# Fitting a nanobody to the ribonuclease VapC

A protein surface that mixes greasy side chains with acidic ones poses a chemical problem. A binder gains by covering the nonpolar patches, but pays for every charged or polar group that it takes out of water without supplying a partner. The site considered here, on the ribonuclease VapC from Actinomycetota, is such a surface, and the binder was a nanobody of 113 residues.

Target sequence: MKVIDASAFIDSVSHGERGPALGLHLEDDLFAPDLLVSEVLAFLRRKLQQGKLTQAEADDLVQRFRRAPIEYLHTWPYAEQIWQWRHTMTAYDATYVALAADLGATLVTSDLRLARAAAGLVPVIAV

Starting nanobody: QVQLQESGGGLVQAGGSLRLSCAASGNTSDINVMGWYRQAPGKEREFVAAITDRGSTNYADSVKGRFTISRDNAKNTVYLQMNSLKPEDTAVYYCASLAPEYWGQGTQVTVSS

Modelled complex:
């Protein structure tokens, strides 16, 4: 089992240098909190507004995201745990870490801030 | 609040089987994932298996192929079928959610050689 964040999804579908390495780690069952949907779509919207994606490219990535074989779990059961970790990580980061802990899963991310926050709490693959 | 109650532990010969049950009561909509954990004397508690509401499962490497986690959502019950038991499987087995954190009281499993 792997829990992925928005950085891992985006980089896995991009032509960047991290895509192949992330692709190997994503050959497992994938899980995410429902928060992932908002984060991916917000990222794509931002890239579109910056002119770093065309509308056609953004629409294609949205469809690829919709078809990605990710099992989504609700965020709200983690509210107390997210609050307990408020001094060491953001609420967004704590959501991914709490799900990974609950599943006994490995967190896969290319966000070094999230990777550092999760270290010692859950197994992390930082790419 | 959620309360978890394990049952089905006991003494079994090596190579034998046991089935553990975990009954959940209360507001179980607070739980995404149910798991089994075990603690042997003098050791730290370790992950055994987890299952999601949709039935996706995860296992520790030490139990893969021998243990099966399952659930009956109508009964709010999670099961651990333990086959091909070894003396090193001897532990107190806990049903749990880690986030939010809920623990059962534990059930003893003893595997004799």
């Amino acid at each position: 089992m792997k829990v992925i964040d928005a950085s891992a999804f985006i980089d896995s579908v991009s032509h960047g240098e991290r895509g192949p390495a992330l692709g190997l780690h994503l050959e497992d069952d994938l899980f995410a909190p429902d928060l992932l949907v908002s984060e991916v779509l917000a990222f794509l919207r931002r890239k579109l507004q910056q002119g770093k994606l065309t509308q056609a490219e953004a629409d294609d990535l949205v469809q690829r995201f919709r078809r990605a074989p990710i099992e989504y779990l609700h965020t709200w059961p983690y509210a107390e745990q997210i609050w307990q970790w408020r001094h060491t990580m953001t609420a967004y980061d704590a959501t991914y870490v709490a799900l990974a802990a609950d599943l006994g899963a490995t967190l896969v991310t290319s966000d070094l801030r999230l990777a550092r926050a999760a270290a010692g709490l859950v197994p992390v693959i930082a790419v | 609040q959620v309360q978890l109650q394990e049952s089905g532990g006991g003494l079994v010969q090596a190579g034998g089987s046991l089935r553990l049950s975990c009954a959940a009561s209360g507001n179980t909509s607070d739980i995404n994932v149910m798991g089994w954990y075990r603690q042997a004397p003098g050791k730290e508690r370790e992950f055994v298996a987890a299952i999601t509401d949709r039935g996706s499962t995860n296992y520790a490497d030490s139990v893969k192929g021998r243990f099966t986690i399952s659930r009956d959502n109508a009964k709010n019950t999670v099961y651990l079928q333990m086959n091909s038991l070894k003396p090193e499987d001897t532990a107190v087995y806990y049903c749990a959610s880690l986030a939010p954190e809920y623990w059962g009281q534990g059930t003893q499993v003893t595997v004799s050689s």

Every structure and binding outcome below was predicted by a computer model, not measured. Residues are numbered sequentially along each chain, without an antibody numbering scheme. At each step a script introduced mutations into the working design, the best nanobody up to that point, and the variant was compared with it.

At the start, the nanobody's CDR1 loop lay against target residues L73 to Y78. CDR2 met target M1, F31, E71, L103 and G104, while CDR3 reached target P77, Y78 and D102.

## Step 1: I31N+R54H

The mutations I31N in CDR1 and R54H in CDR2 were together predicted to be very harmful. Binder I31 had made no lasting contact with the target, whereas R54 had rested against target E71. The variant could not be placed reliably. Histidine is shorter than arginine and mostly uncharged, so it may have been a poorer neighbour for the acid, but a change in loop shape from I31N was also possible.

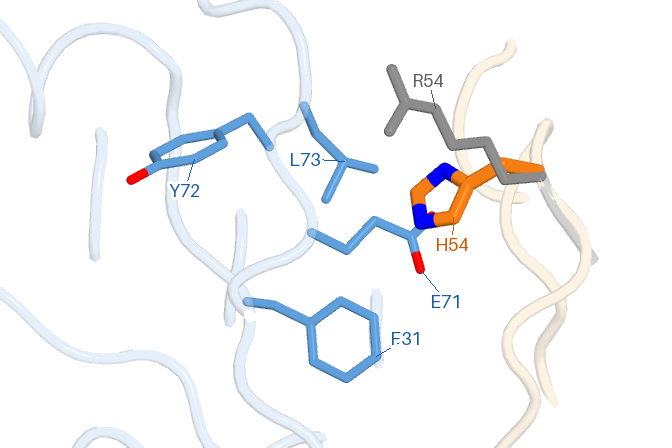
R54H laid onto the earlier pose near target F31, E71 and L73, with the old side chain in gray, the new one in orange and target residues in blue. In every panel, a dashed line is a polar contact in that particular model; some don't hold up in repeat predictions, and the text doesn't count them.

## Step 2: S56E

With S56E in CDR2, computed binding went down sharply. The serine had touched target F31 and formed a hydrogen bond with target E71. No dependable binding geometry emerged for the variant. A glutamate here would replace a hydrogen bond donor with a negative charge beside another, a likely source of repulsion.

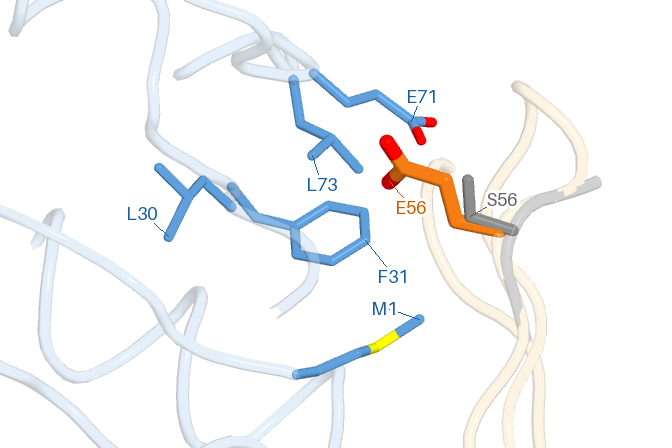
S56E laid onto the earlier pose near target M1, F31 and E71.

## Step 3: S56Y

The S56Y variant also ranked far lower, and its position on the target was uncertain. Tyrosine retains a hydroxyl group but carries it at the far end of a ring, where it probably could not reproduce serine's bond to target E71. Both substitutions suggested a need for a short donor next to target F31.

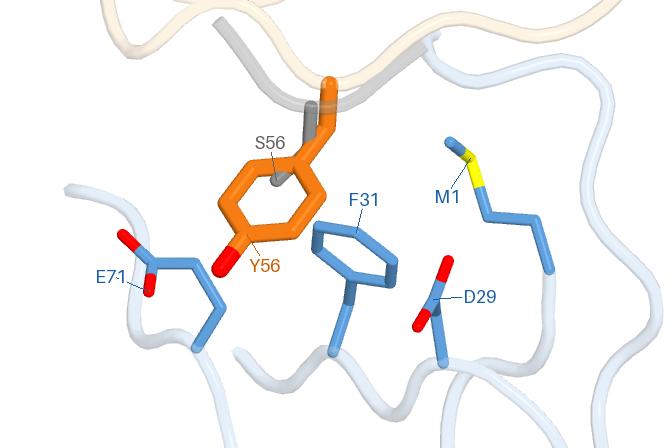
S56Y with target M1, D29, F31 and E71.

## Step 4: S29L

S29L, in CDR1, was predicted to weaken binding. The serine had lain against target W76, and leucine might seem a natural partner for an indole ring. Yet the model found no convincing arrangement for this complex, so the contacts left the loss unexplained.

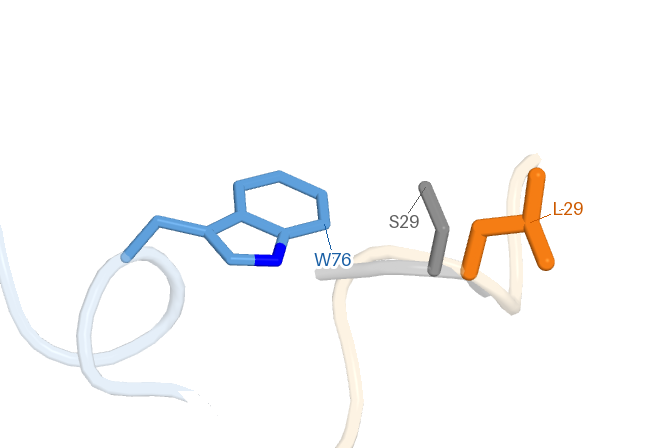
S29L beside target W76.

## Step 5: A99E

Computed binding fell steeply with A99E in CDR3. Binder A99 had its methyl group against target Y78 and its backbone hydrogen bonded to target D102. The variant had no trustworthy placement. Glutamate may have been too large for the space, and its charge would have been unwelcome so near an aspartate.

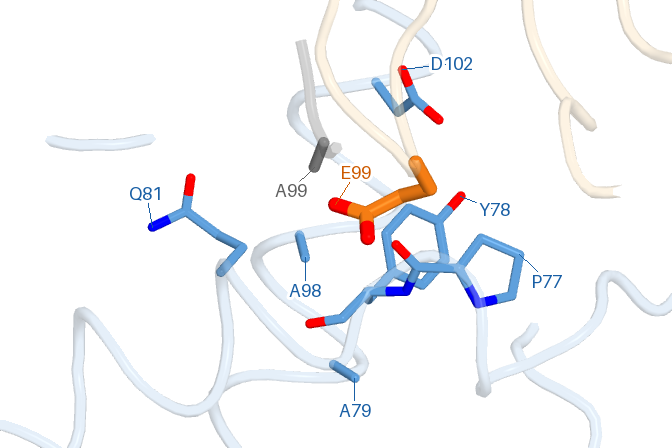
A99E laid onto the earlier pose near target Y78, Q81, A98 and D102.

## Step 6: D30S+S56A

Combining D30S in CDR1 with S56A in CDR2 gave a variant that ranked lower. Binder D30 had touched target W76, and S56 had supplied a hydroxyl to target E71. The new complex was too uncertain to read. Alanine cannot make that side-chain hydrogen bond, which fitted the earlier results at position 56, although D30S may have shared the blame.

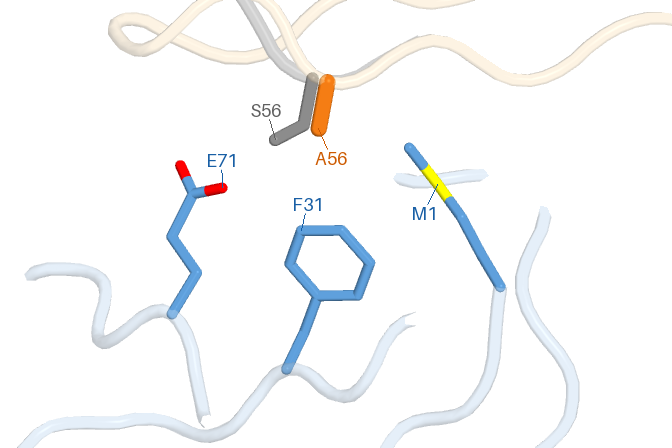
S56A with target M1, F31 and E71.

## Step 7: D30N+P100W

D30N in CDR1 and P100W in CDR3 were jointly predicted to strengthen binding, and the variant became the working design. Binder N30 kept the aspartate's contact with target W76 and added a hydrogen bond to it. Whereas P100 had touched target P77, the much larger W100 lay against target W85 and A101, a nonpolar patch well suited to an indole ring.

The framework also engaged more closely: binder Y37 formed a hydrogen bond with the backbone of target A101, and F47 met target L103. Less favourably, binder D53 now sat near the like charge of target E71. The tryptophan's new contacts were a plausible source of the gain, but neither mutation was tested alone.

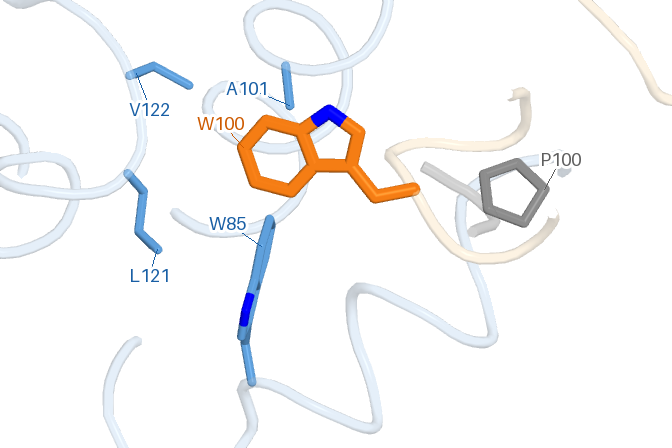
P100W, with the old binder laid onto the new pose, near target W85, A101, L121 and V122.

## Step 8: A99M

The A99M variant was predicted to bind much more weakly. In the working design, binder A99 nestled among target Y78, Q81 and A98, with its backbone bonded to target D102. Methionine lost these interactions and touched target A101 and D102 instead. The hydrogen bonds from binder Y37 and the backbone of L98 also disappeared, as did a contact between binder E101 and target E80. Since methionine is uncharged, bulk alone seemed enough to dislodge CDR3.

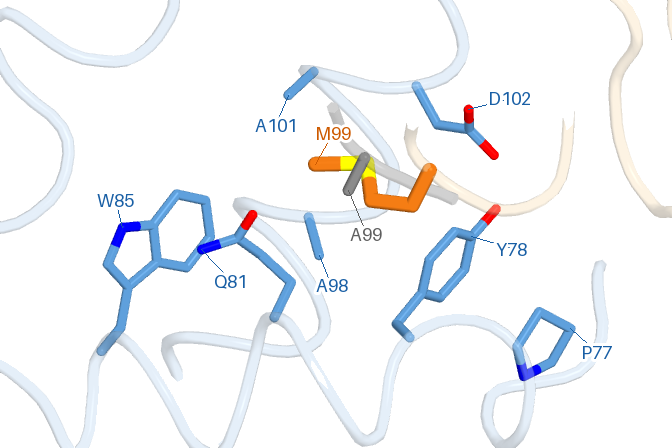
A99M with target Y78, Q81, A98, A101 and D102.

## Step 9: E101I

Computed binding went up with E101I in CDR3, and the mutation was carried forward. Binder E101 had pressed against target E80, bringing like charges together. Isoleucine kept that contact without the charge and also reached target Q81. New hydrogen bonds joined the backbone of binder A99 to target Q81, and binder Y102 to target E80. Relief of the repulsion probably let the loop settle against this helix.

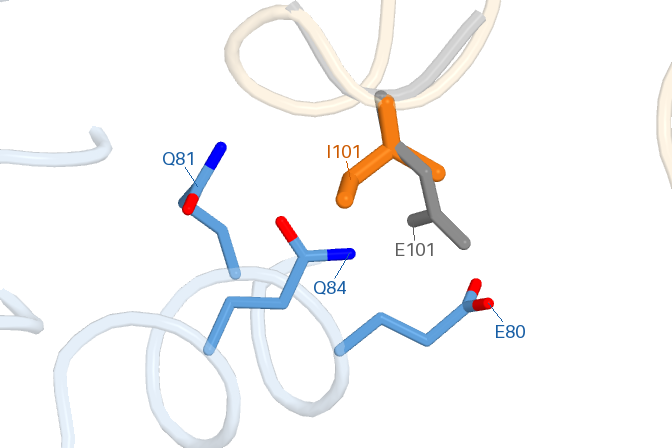
E101I with target E80, Q81 and Q84.

## Step 10: N32G+L98E

N32G in CDR1 and L98E in CDR3 were predicted to be severely harmful as a pair. Binder N32 had touched target L73, P77 and Y78, forming hydrogen bonds with Y78 and the backbone of H74. Binder L98 had rested on target P77, with its backbone bonded to target D102. The variant's placement was unreliable. Glycine removed a well-connected side chain, and glutamate brought another acid toward an acidic surface, so either could have accounted for the loss.

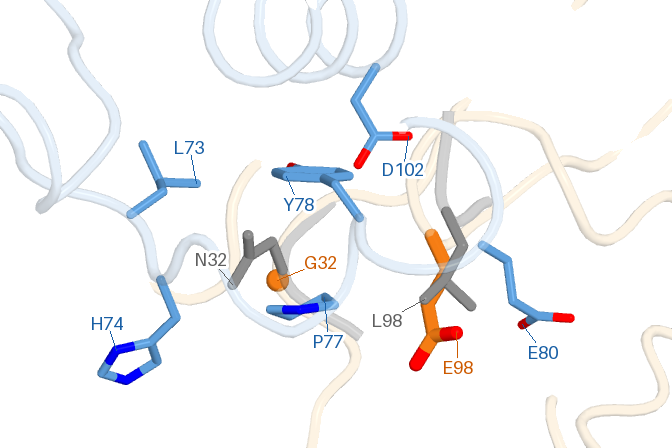
N32G+L98E laid onto the earlier pose near target L73, H74, P77, Y78, E80 and D102.

## Step 11: S29V+A99V

The double mutant S29V+A99V ranked far lower. Binder S29 no longer had a consistent contact, and V29 only grazed target W76. Binder V99 retained the backbone bond to target D102 but lost the one to Q81, and its contacts moved from target Y78, Q81 and A98 to A101 and D102. The resemblance to A99M suggested that even valine was too large, though S29V could have contributed.

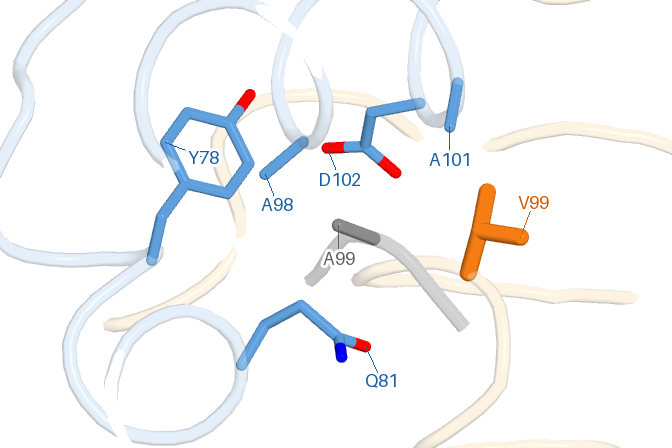
A99V with target Y78, Q81, A98, A101 and D102.

## Step 12: L98H

L98H, in CDR3, was predicted to be helpful and joined the working design. Like leucine, the histidine lay against target P77 and bonded through its backbone to target D102. A polar ring with no negative charge may have suited these acidic surroundings, but the unchanged contacts did not explain the gain.

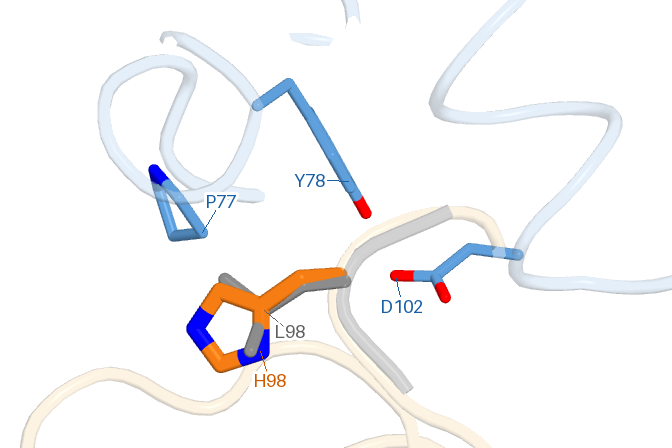
L98H with target P77, Y78 and D102.

## Step 13: N30A

N30A was predicted to be harmless, though no real improvement, and N30 was retained. Both side chains touched target W76, and the asparagine's hydrogen bond from step 7 was no longer evident in the working design. Its amide therefore appeared dispensable at this stage.

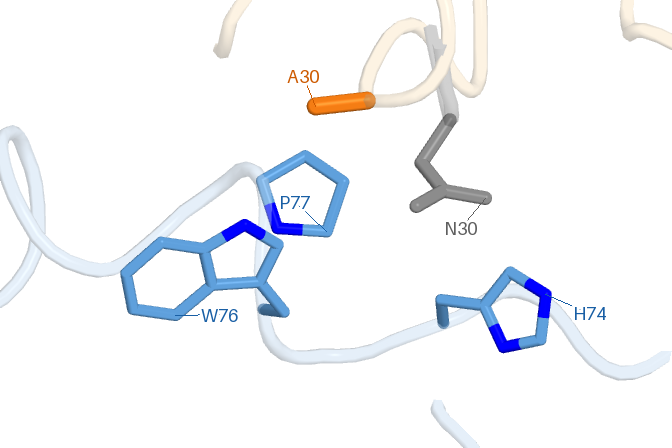
N30A with target H74, W76 and P77.

## Step 14: S29A

With S29A, computed binding stayed about level, so the working design kept its serine. Neither residue made steady contact with the target. The hydroxyl seemed unimportant, and the position tolerated this small replacement.

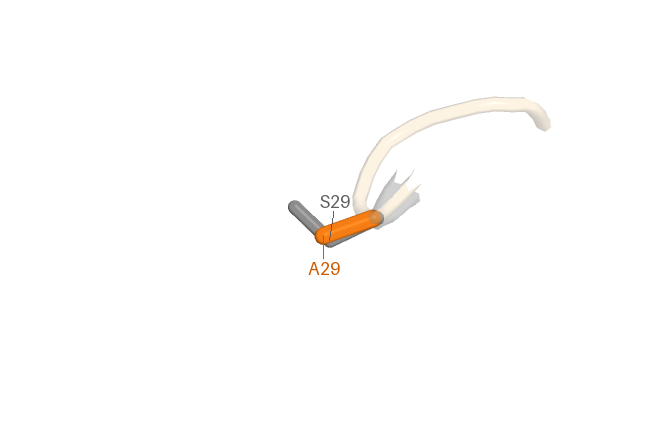
S29A, with no target residue close enough to be drawn.

## Step 15: I101V

The I101V variant ranked about the same and was not adopted. Valine touched target E80 and Q81 just as isoleucine had. This supported the idea that the gain in step 9 owed more to removing the acid than to isoleucine's exact shape.

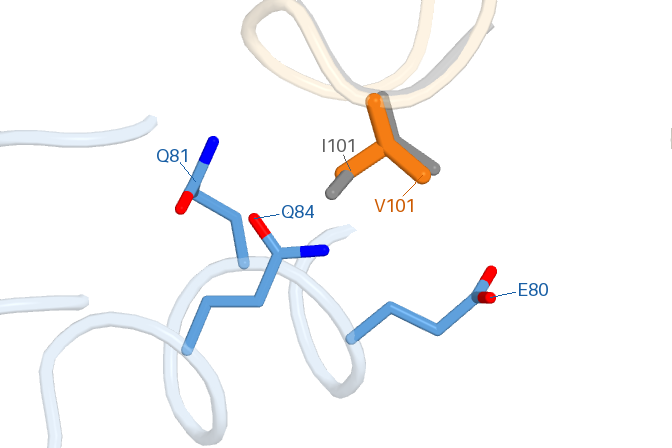
I101V with target E80, Q81 and Q84.

## Step 16: A99R

A99R was predicted to weaken binding greatly. Binder A99 had contacted target Y78, Q81, A98 and D102, with backbone hydrogen bonds to Q81 and D102. Arginine touched only target A101, and a new contact between binder W100 and target Q81 did not compensate. A positive charge might have complemented the aspartate, but size apparently mattered more, as it seemed to for the acidic and nonpolar replacements.

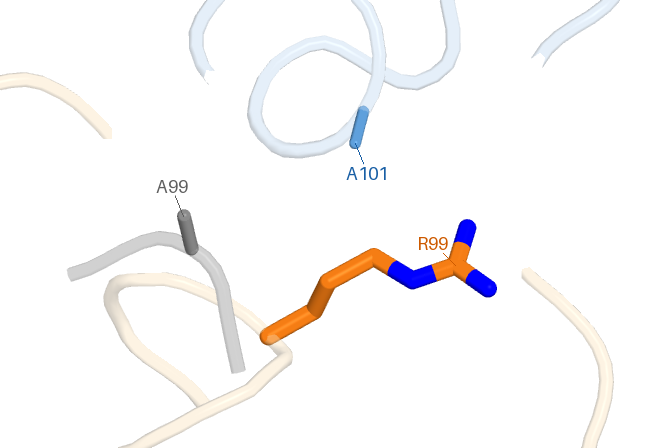
A99R, with the old binder laid onto the new pose, near target A101.

## The final design: D30N+L98H+P100W+E101I

The best design was the one reached in step 12. It was predicted to bind far more tightly than the starting nanobody, and its interface was modelled with confidence.

Final nanobody: QVQLQESGGGLVQAGGSLRLSCAASGNTSNINVMGWYRQAPGKEREFVAAITDRGSTNYADSVKGRFTISRDNAKNTVYLQMNSLKPEDTAVYYCASHAWIYWGQGTQVTVSS

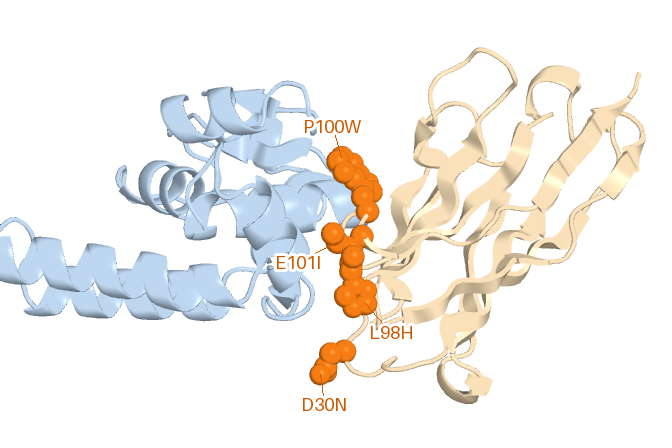
The whole final complex, with the target in pale blue, the binder in pale orange and side chains that differ from the start as orange spheres.

## What this target asks of a binder

In CDR3, the predictions favoured alanine at binder position 99, fitted among target Y78, Q81, A98 and D102 and held by backbone hydrogen bonds. Beside it, they favoured histidine over leucine at 98, against target P77, and isoleucine or valine at 101, against target E80 and Q81. Tryptophan at 100 covered target W85 and A101, although its predicted benefit was seen only together with D30N.

Elsewhere, the modelled interface rested on short polar side chains. Binder T52 and S56 bonded to target E71, N32 to target Y78 and the H74 backbone, and N58 to the backbone of target L103 and G104. Binder V33, F47 and A50 covered target L103, while Y37 bonded to the backbone of target A101. Of these positions, only 56 was varied alone, and the predictions preferred serine there. Positions 29 and 30 each accepted alanine.

The predictions argued against anything larger than alanine at binder position 99, against replacing the small hydroxyl side chain at 56, and against leucine at 29. They also disfavoured acidic side chains directed at target E71, E80 or D102, although binder D53 remained near E71 and was never varied.